User: The target is a bacterial metal dependent phosphohydrolase: MKVMGRGHPSETECLRLMDEYEMLPNIRAHSRRVHDVALLLGEHLFEAGLKLELPLLKAGALLHDIAKTATINNGGDHARLGAEWLSRRGHPAVAEIIREHVCLSRNPEEPWPLREVEIVNYADKRVLHDRVVTLNQRFDDLRQRYGRTEAALSRITANQRRSQCLEQKIFAHITISPDDLLAINEWS

The starting design is a 68-residue minibinder: ILERIDDAINSGKLTESQRQDAEDYRKVAKESLAMGVSESLLNRILDRMLEAAAEGLDFDVNDPDYSQ

How does it sit?

Model: The binder's second helix lays V28, E31 and M35 across target L24, P25 and N26, while its third helix meets target I72 and N73. The binder's tail loop reaches target N26, H129, R138, R145 and Y146. Every structure and binding outcome here comes from computation, with nothing measured. Each trial is compared with the best design so far, called the reference.

User: What comes of changing the binder's V to M at position 28 and E to Y at position 31?

Model: The design is far less likely to bind, by the model. Binder V28 normally rests against target L24 and N26, and binder E31 against target P25. Larger side chains may crowd this patch, but the variant has no reliable pose to inspect.

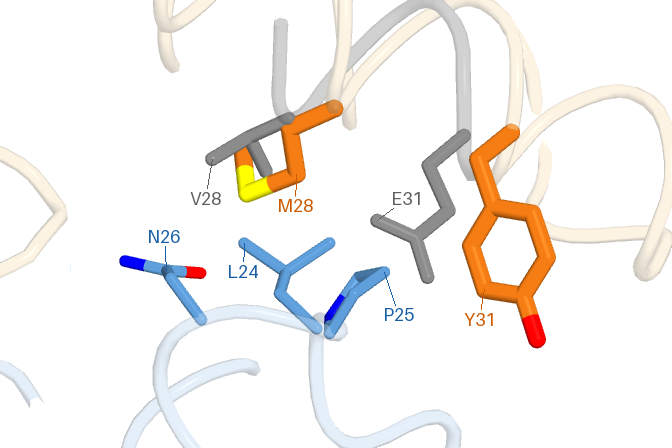
Binder positions 28 (V to M) and 31 (E to Y), old side chains gray and new orange, with target L24, P25 and N26 in blue. Here and below, any dashes link polar atoms that lie close in one sampled model; the text goes by what most predictions agree on, which may be fewer bonds.

User: How about V to L at position 28, M to P at position 35 and V to N at position 61?

Model: These swaps are predicted to diminish binding sharply. In the reference, binder M35 touches target P25, and binder V61 has a backbone hydrogen bond with target N26. The variant cannot be placed confidently. Proline may disrupt the second helix, though its effect is not isolated.

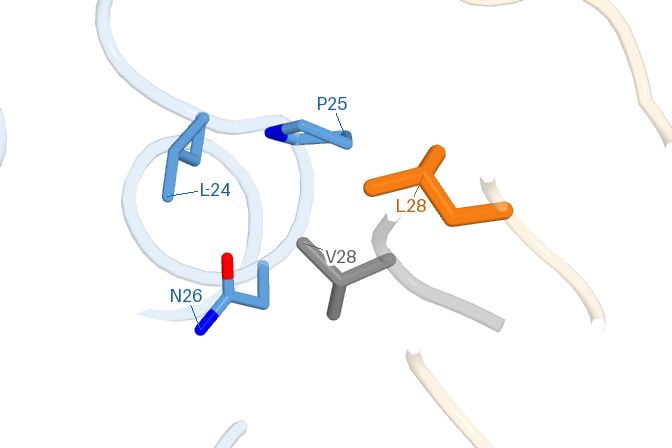
V to L at position 28, beside target L24, P25 and N26.

User: And M to I at position 35 with Y to W at position 66?

Model: The pair is predicted to be neutral, so the reference stays. Binder I35 still meets target P25. Binder W66 keeps target Y146 but loses L142 and I156. New contacts elsewhere, with target E22 and T69, may compensate.

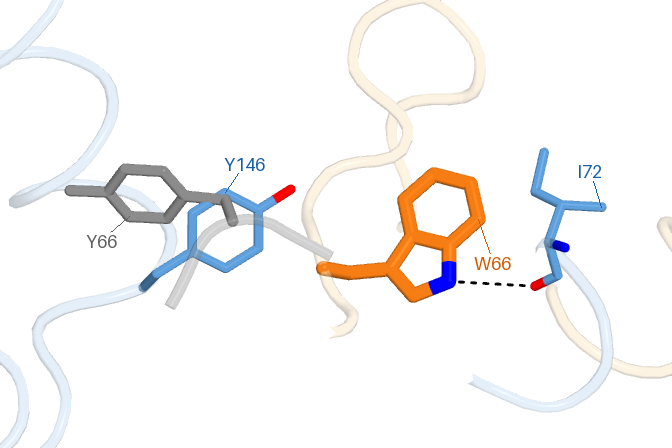
Y to W at position 66, with target I72 and Y146.

User: What about V to E at position 28, L to M at position 42 and G to A at position 56?

Model: This trial is predicted to be strongly deleterious, and no dependable pose emerges. Beforehand, binder L42 grazes target L24, and binder G56 has a backbone hydrogen bond with target R148. A charge at position 28, beside hydrophobic target L24, is one plausible cost.

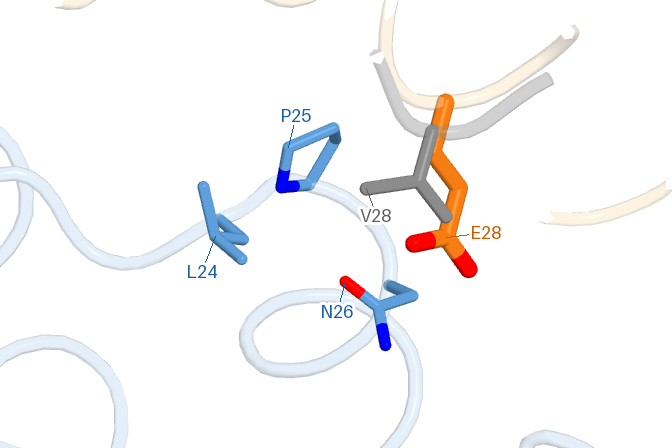
V to E at position 28, near target L24, P25 and N26.

User: Take D to V at position 60 and D to E at position 65.

Model: By the model, that design is less likely to bind. Binder V60 touches target R145 but cannot keep aspartate's salt bridge. Binder D65 only skims target G75 and G76, whereas the longer glutamate approaches target D65 and D124, probably causing repulsion.

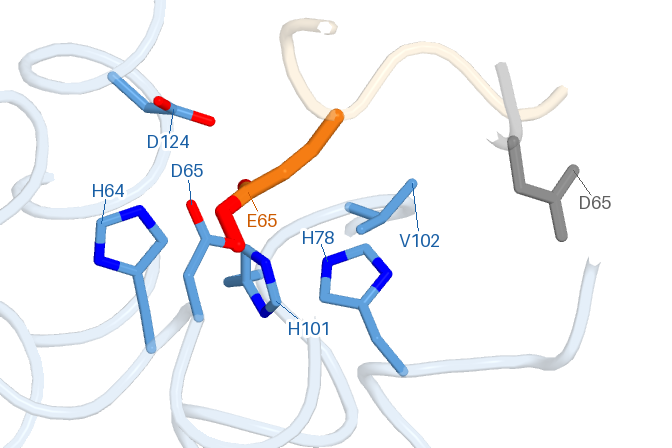
D to E at binder position 65, with target D65, H78 and D124.

User: What follows from S to H at position 32 and D to S at position 63?

Model: Binding is predicted to diminish greatly, leaving the pose uncertain. Serine lacks the charge that pairs binder D63 with target R138. Histidine might also be too bulky where binder S32 brushes target L24 and P25.

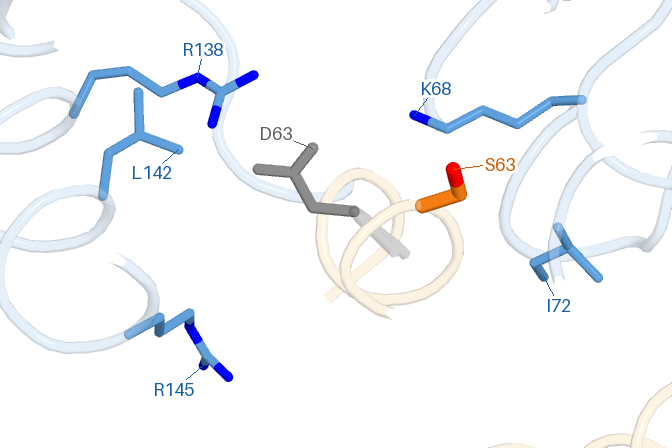
D to S at position 63, with target K68, R138 and R145.

User: Consider E to A at position 31, R to E at position 48 and N to T at position 62.

Model: The combination is predicted to be deleterious. Binder A31 and E48 retain contact with target P25 and N73, respectively. Binder N62 hydrogen-bonds to target N26 and leans on H129, while threonine has just a backbone bond with N26. Binder D63 also loses its salt bridge to target R138, suggesting a loosened tail.

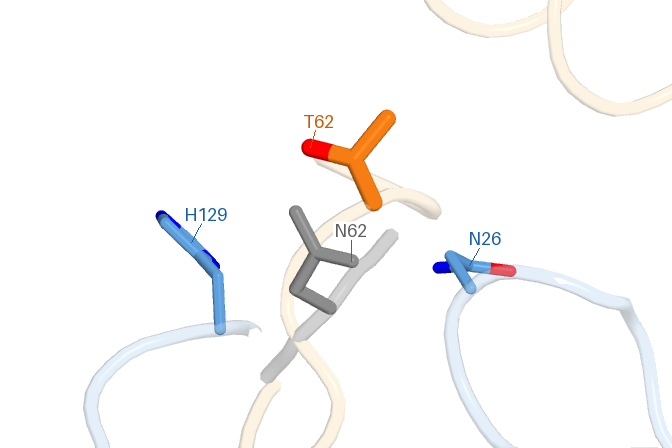
N to T at position 62, beside target N26 and H129.

User: What if E to A at position 31 comes with V to I at position 61?

Model: The predicted effect is neutral. Binder A31 still touches target P25, so glutamate seems dispensable. Binder I61 keeps the backbone bond with target N26 and adds contact with I72, while some packing against target N73 and R145 disappears.

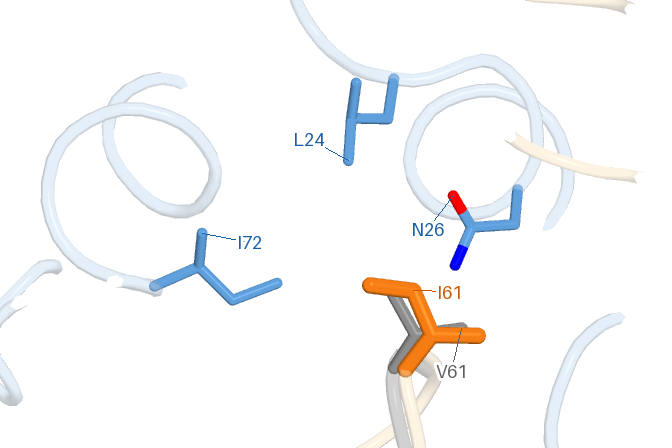
V to I at position 61, with target L24, N26 and I72.

User: How do S to D at position 32 and N to S at position 62 fare?

Model: They make the design much less likely to bind, by the model, with no trustworthy placement. Aspartate brings charge near nonpolar target L24 and P25, and serine may be too short to replace asparagine against target N26 and H129.

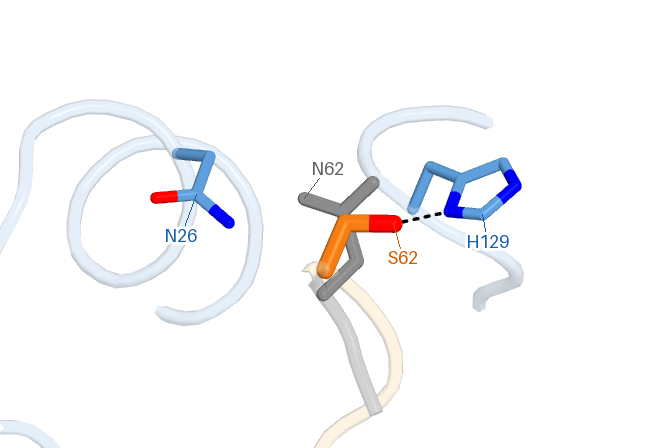
N to S at position 62, near target N26 and H129.

User: And E to D at position 31 with D to E at position 58?

Model: Predicted binding is essentially unchanged. Binder D31 keeps target P25, and position 58 trades a glancing contact with target R145 for one with R148. Both swaps preserve charge, which may explain the tolerance.

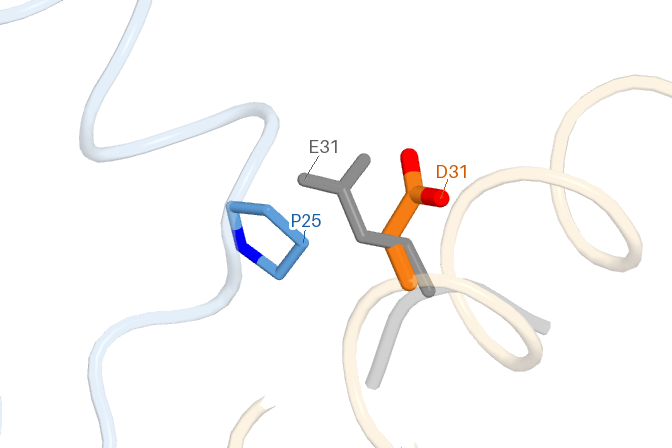
E to D at position 31, beside target P25.

User: What about L to Y at position 42 with N to S at position 62?

Model: That pair is predicted to be highly deleterious, and the starting design remains the reference. The pose is unresolved. Tyrosine may not fit near target L24, but two poor trials sharing binder S62 suggest, without proving, that asparagine's contacts matter.

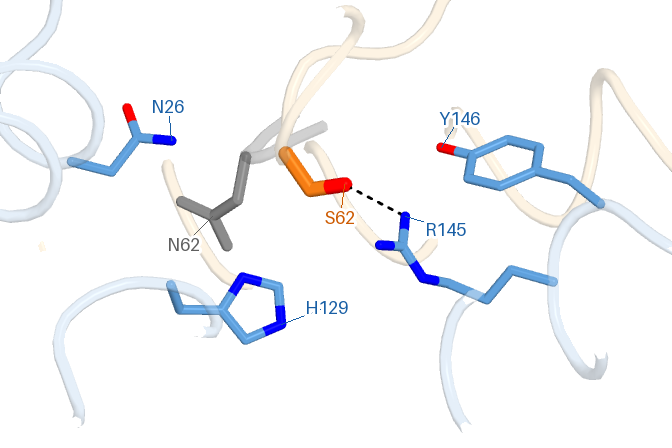
N to S at position 62, with target N26, H129, R145 and Y146.

User: Take P to E at position 64, Y to D at position 66 and S to F at position 67.

Model: Together they are predicted to boost binding, and all three enter the reference. The pose shifts. Binder position 64 leaves target I72 to lie against H30 and hydrogen-bond with H129. Binder D66 exchanges tyrosine's packing for a salt bridge to target K68 and a hydrogen bond to H78. Where serine hardly reaches target R155, binder F67 nestles against target Y146, A152, R155 and I156. Moving the aromatic ring along the tail may cover that patch while letting acids reach polar partners, though no swap earns sole credit.

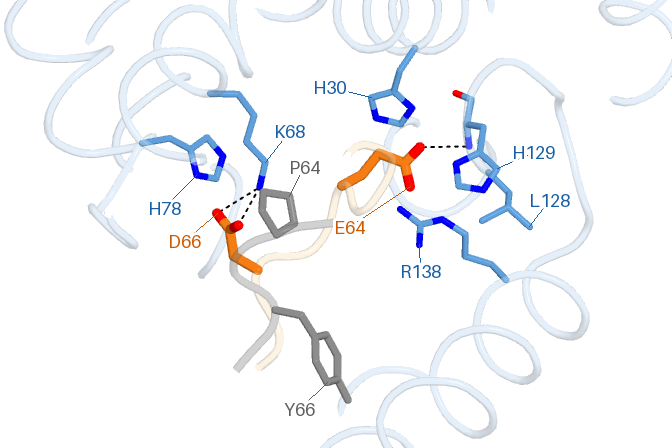
P to E at position 64 and Y to D at position 66, with target H30, K68, H78 and H129.

User: What happens with D to L at position 63 and E to Q at position 64?

Model: They are predicted to diminish binding. Binder L63 rests on target L128 and H129, giving up aspartate's salt bridge, now with target R145. Binder Q64 abandons glutamate's hydrogen bonds to target H129 for contacts with K68 and I72. This basic region seems to prefer acids.

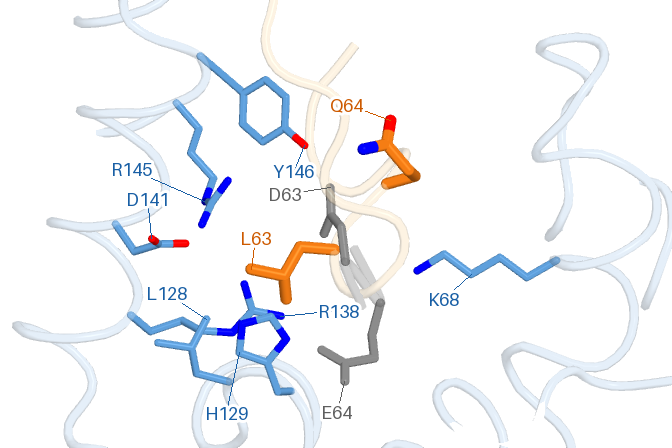
D to L at position 63 and E to Q at position 64, with target K68, H129 and R145.

User: How about V to I at position 37 and L to V at position 41?

Model: This design is more likely to bind, by the model, and becomes the reference. Binder I37, in the loop between helices, keeps target E22 and also reaches L24. Binder V41 largely withdraws from target E22 and T69. The added hydrophobic contact may outweigh that retreat.

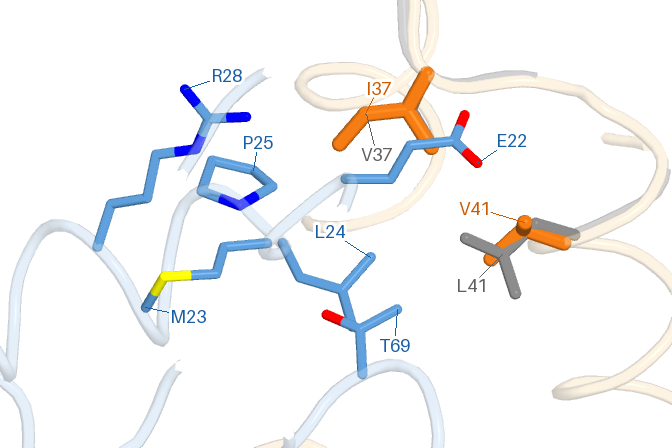
V to I at position 37 and L to V at position 41, with target E22, L24 and T69.

User: And D to G at position 21 with R to Y at position 48?

Model: The pair is predicted to be beneficial, and both swaps carry forward. Binder position 21 has no consistent target contact either way. Binder Y48 loses arginine's hydrogen bond to the target I72 backbone but extends its packing from target I72 and N73 to N74. The broad ring is the likelier contributor, although it is not tested alone.

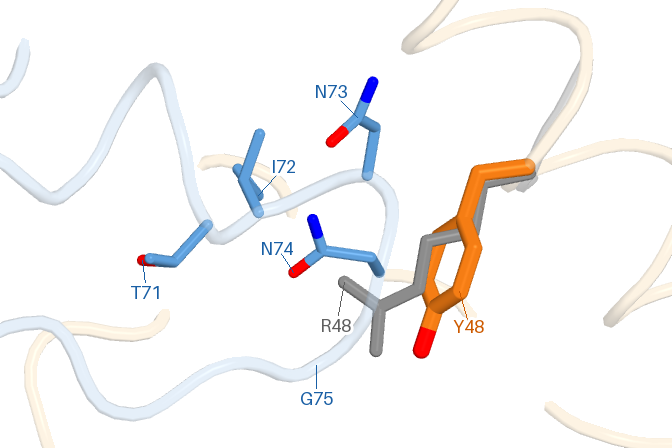
R to Y at position 48, beside target I72, N73 and N74.

User: Consider S to I at position 32, N to Y at position 62 and E to H at position 64.

Model: By the model, the result is far less likely to bind, and no convincing pose appears. Binder N62 and E64 both hydrogen-bond with target H129 in the reference. Rings may disrupt that network, and isoleucine may crowd target L24 and P25.

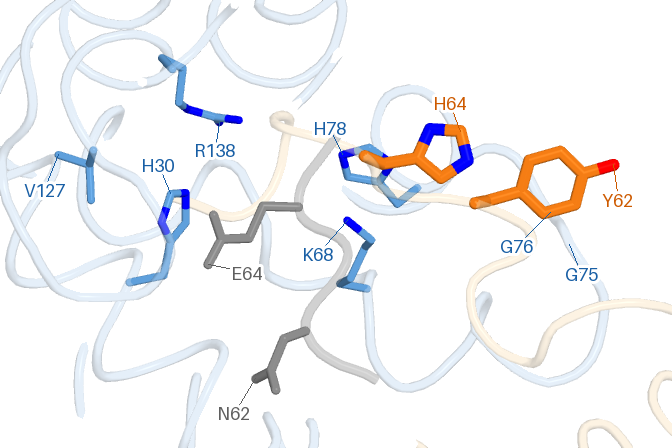
N to Y at position 62 and E to H at position 64, with target H30, K68 and R138.

User: What comes of I to Y at position 37, R to W at position 44 and E to T at position 64?

Model: They are predicted to diminish binding severely. Binder Y37 loses target L24 but gains hydrogen bonds to target R28 and the M23 backbone. Binder W44 loses arginine's faint touch on target N73. Binder T64 keeps target H30 but loses H129 entirely, plausibly the main cost.

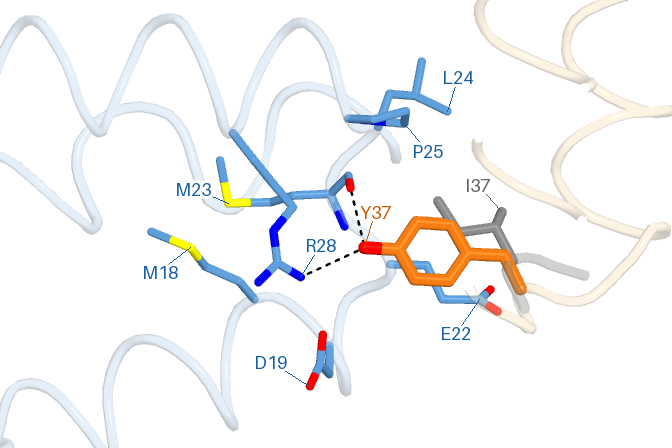
I to Y at position 37, with target E22, M23, L24 and R28.

User: What about S to K at position 38 and Y to E at position 48?

Model: These are predicted to be deleterious, so the reference holds. Binder K38 keeps the backbone bond with target E22 but loses serine's additional hydrogen bond. Binder E48 touches only target N74, giving up I72 and N73. New contacts elsewhere, with target T69 and N73, apparently do not compensate.

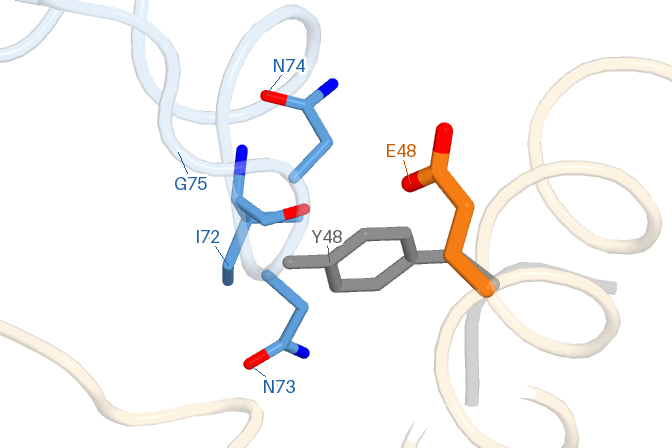
Y to E at position 48, near target I72, N73 and N74.

User: Which design is best overall?

Model: The current reference, far more likely to bind than the start, by the model: ILERIDDAINSGKLTESQRQGAEDYRKVAKESLAMGISESVLNRILDYMLEAAAEGLDFDVNDEDDFQ

It carries G21, I37, V41, Y48, E64, D66 and F67, and its interface is confidently predicted.

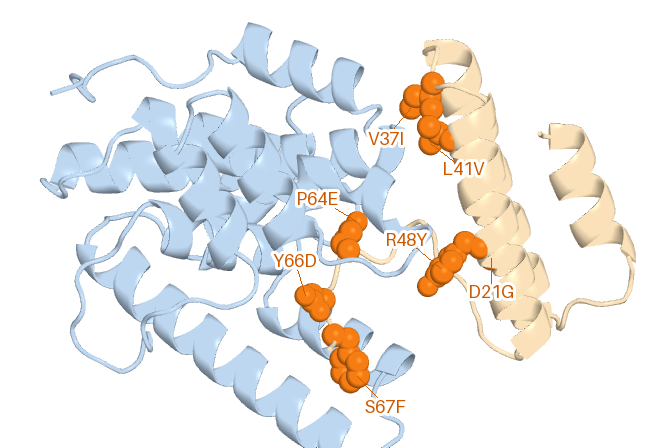
The final complex, target pale blue and binder pale orange, with side chains that differ from the start as orange spheres.

User: What does this target want from a binder?

Model: The predictions favor an acidic tail with an aromatic anchor. Binder D60 and D63 pair with target R145, and binder D65 with target K125, R138 and R145. Binder N62 and E64 supply hydrogen bonds around target N26 and H129, while binder F67 covers target Y146, A152 and I156. Binder D66 ends up against target V102, so its earlier salt bridge is less certain.

Elsewhere, they favor compact hydrophobic side chains at binder positions 28, 37 and 45 around target L24, serine at 38 beside target E22, and tyrosine at 48 over target I72 to N74. Binder position 31 tolerates alanine or aspartate.

Since swaps come in groups, the cautions are inferences. The predictions disfavor enlarging or charging binder V28 and S32, replacing binder N62, removing the tail's acids, or putting glutamate at binder position 48 or 65.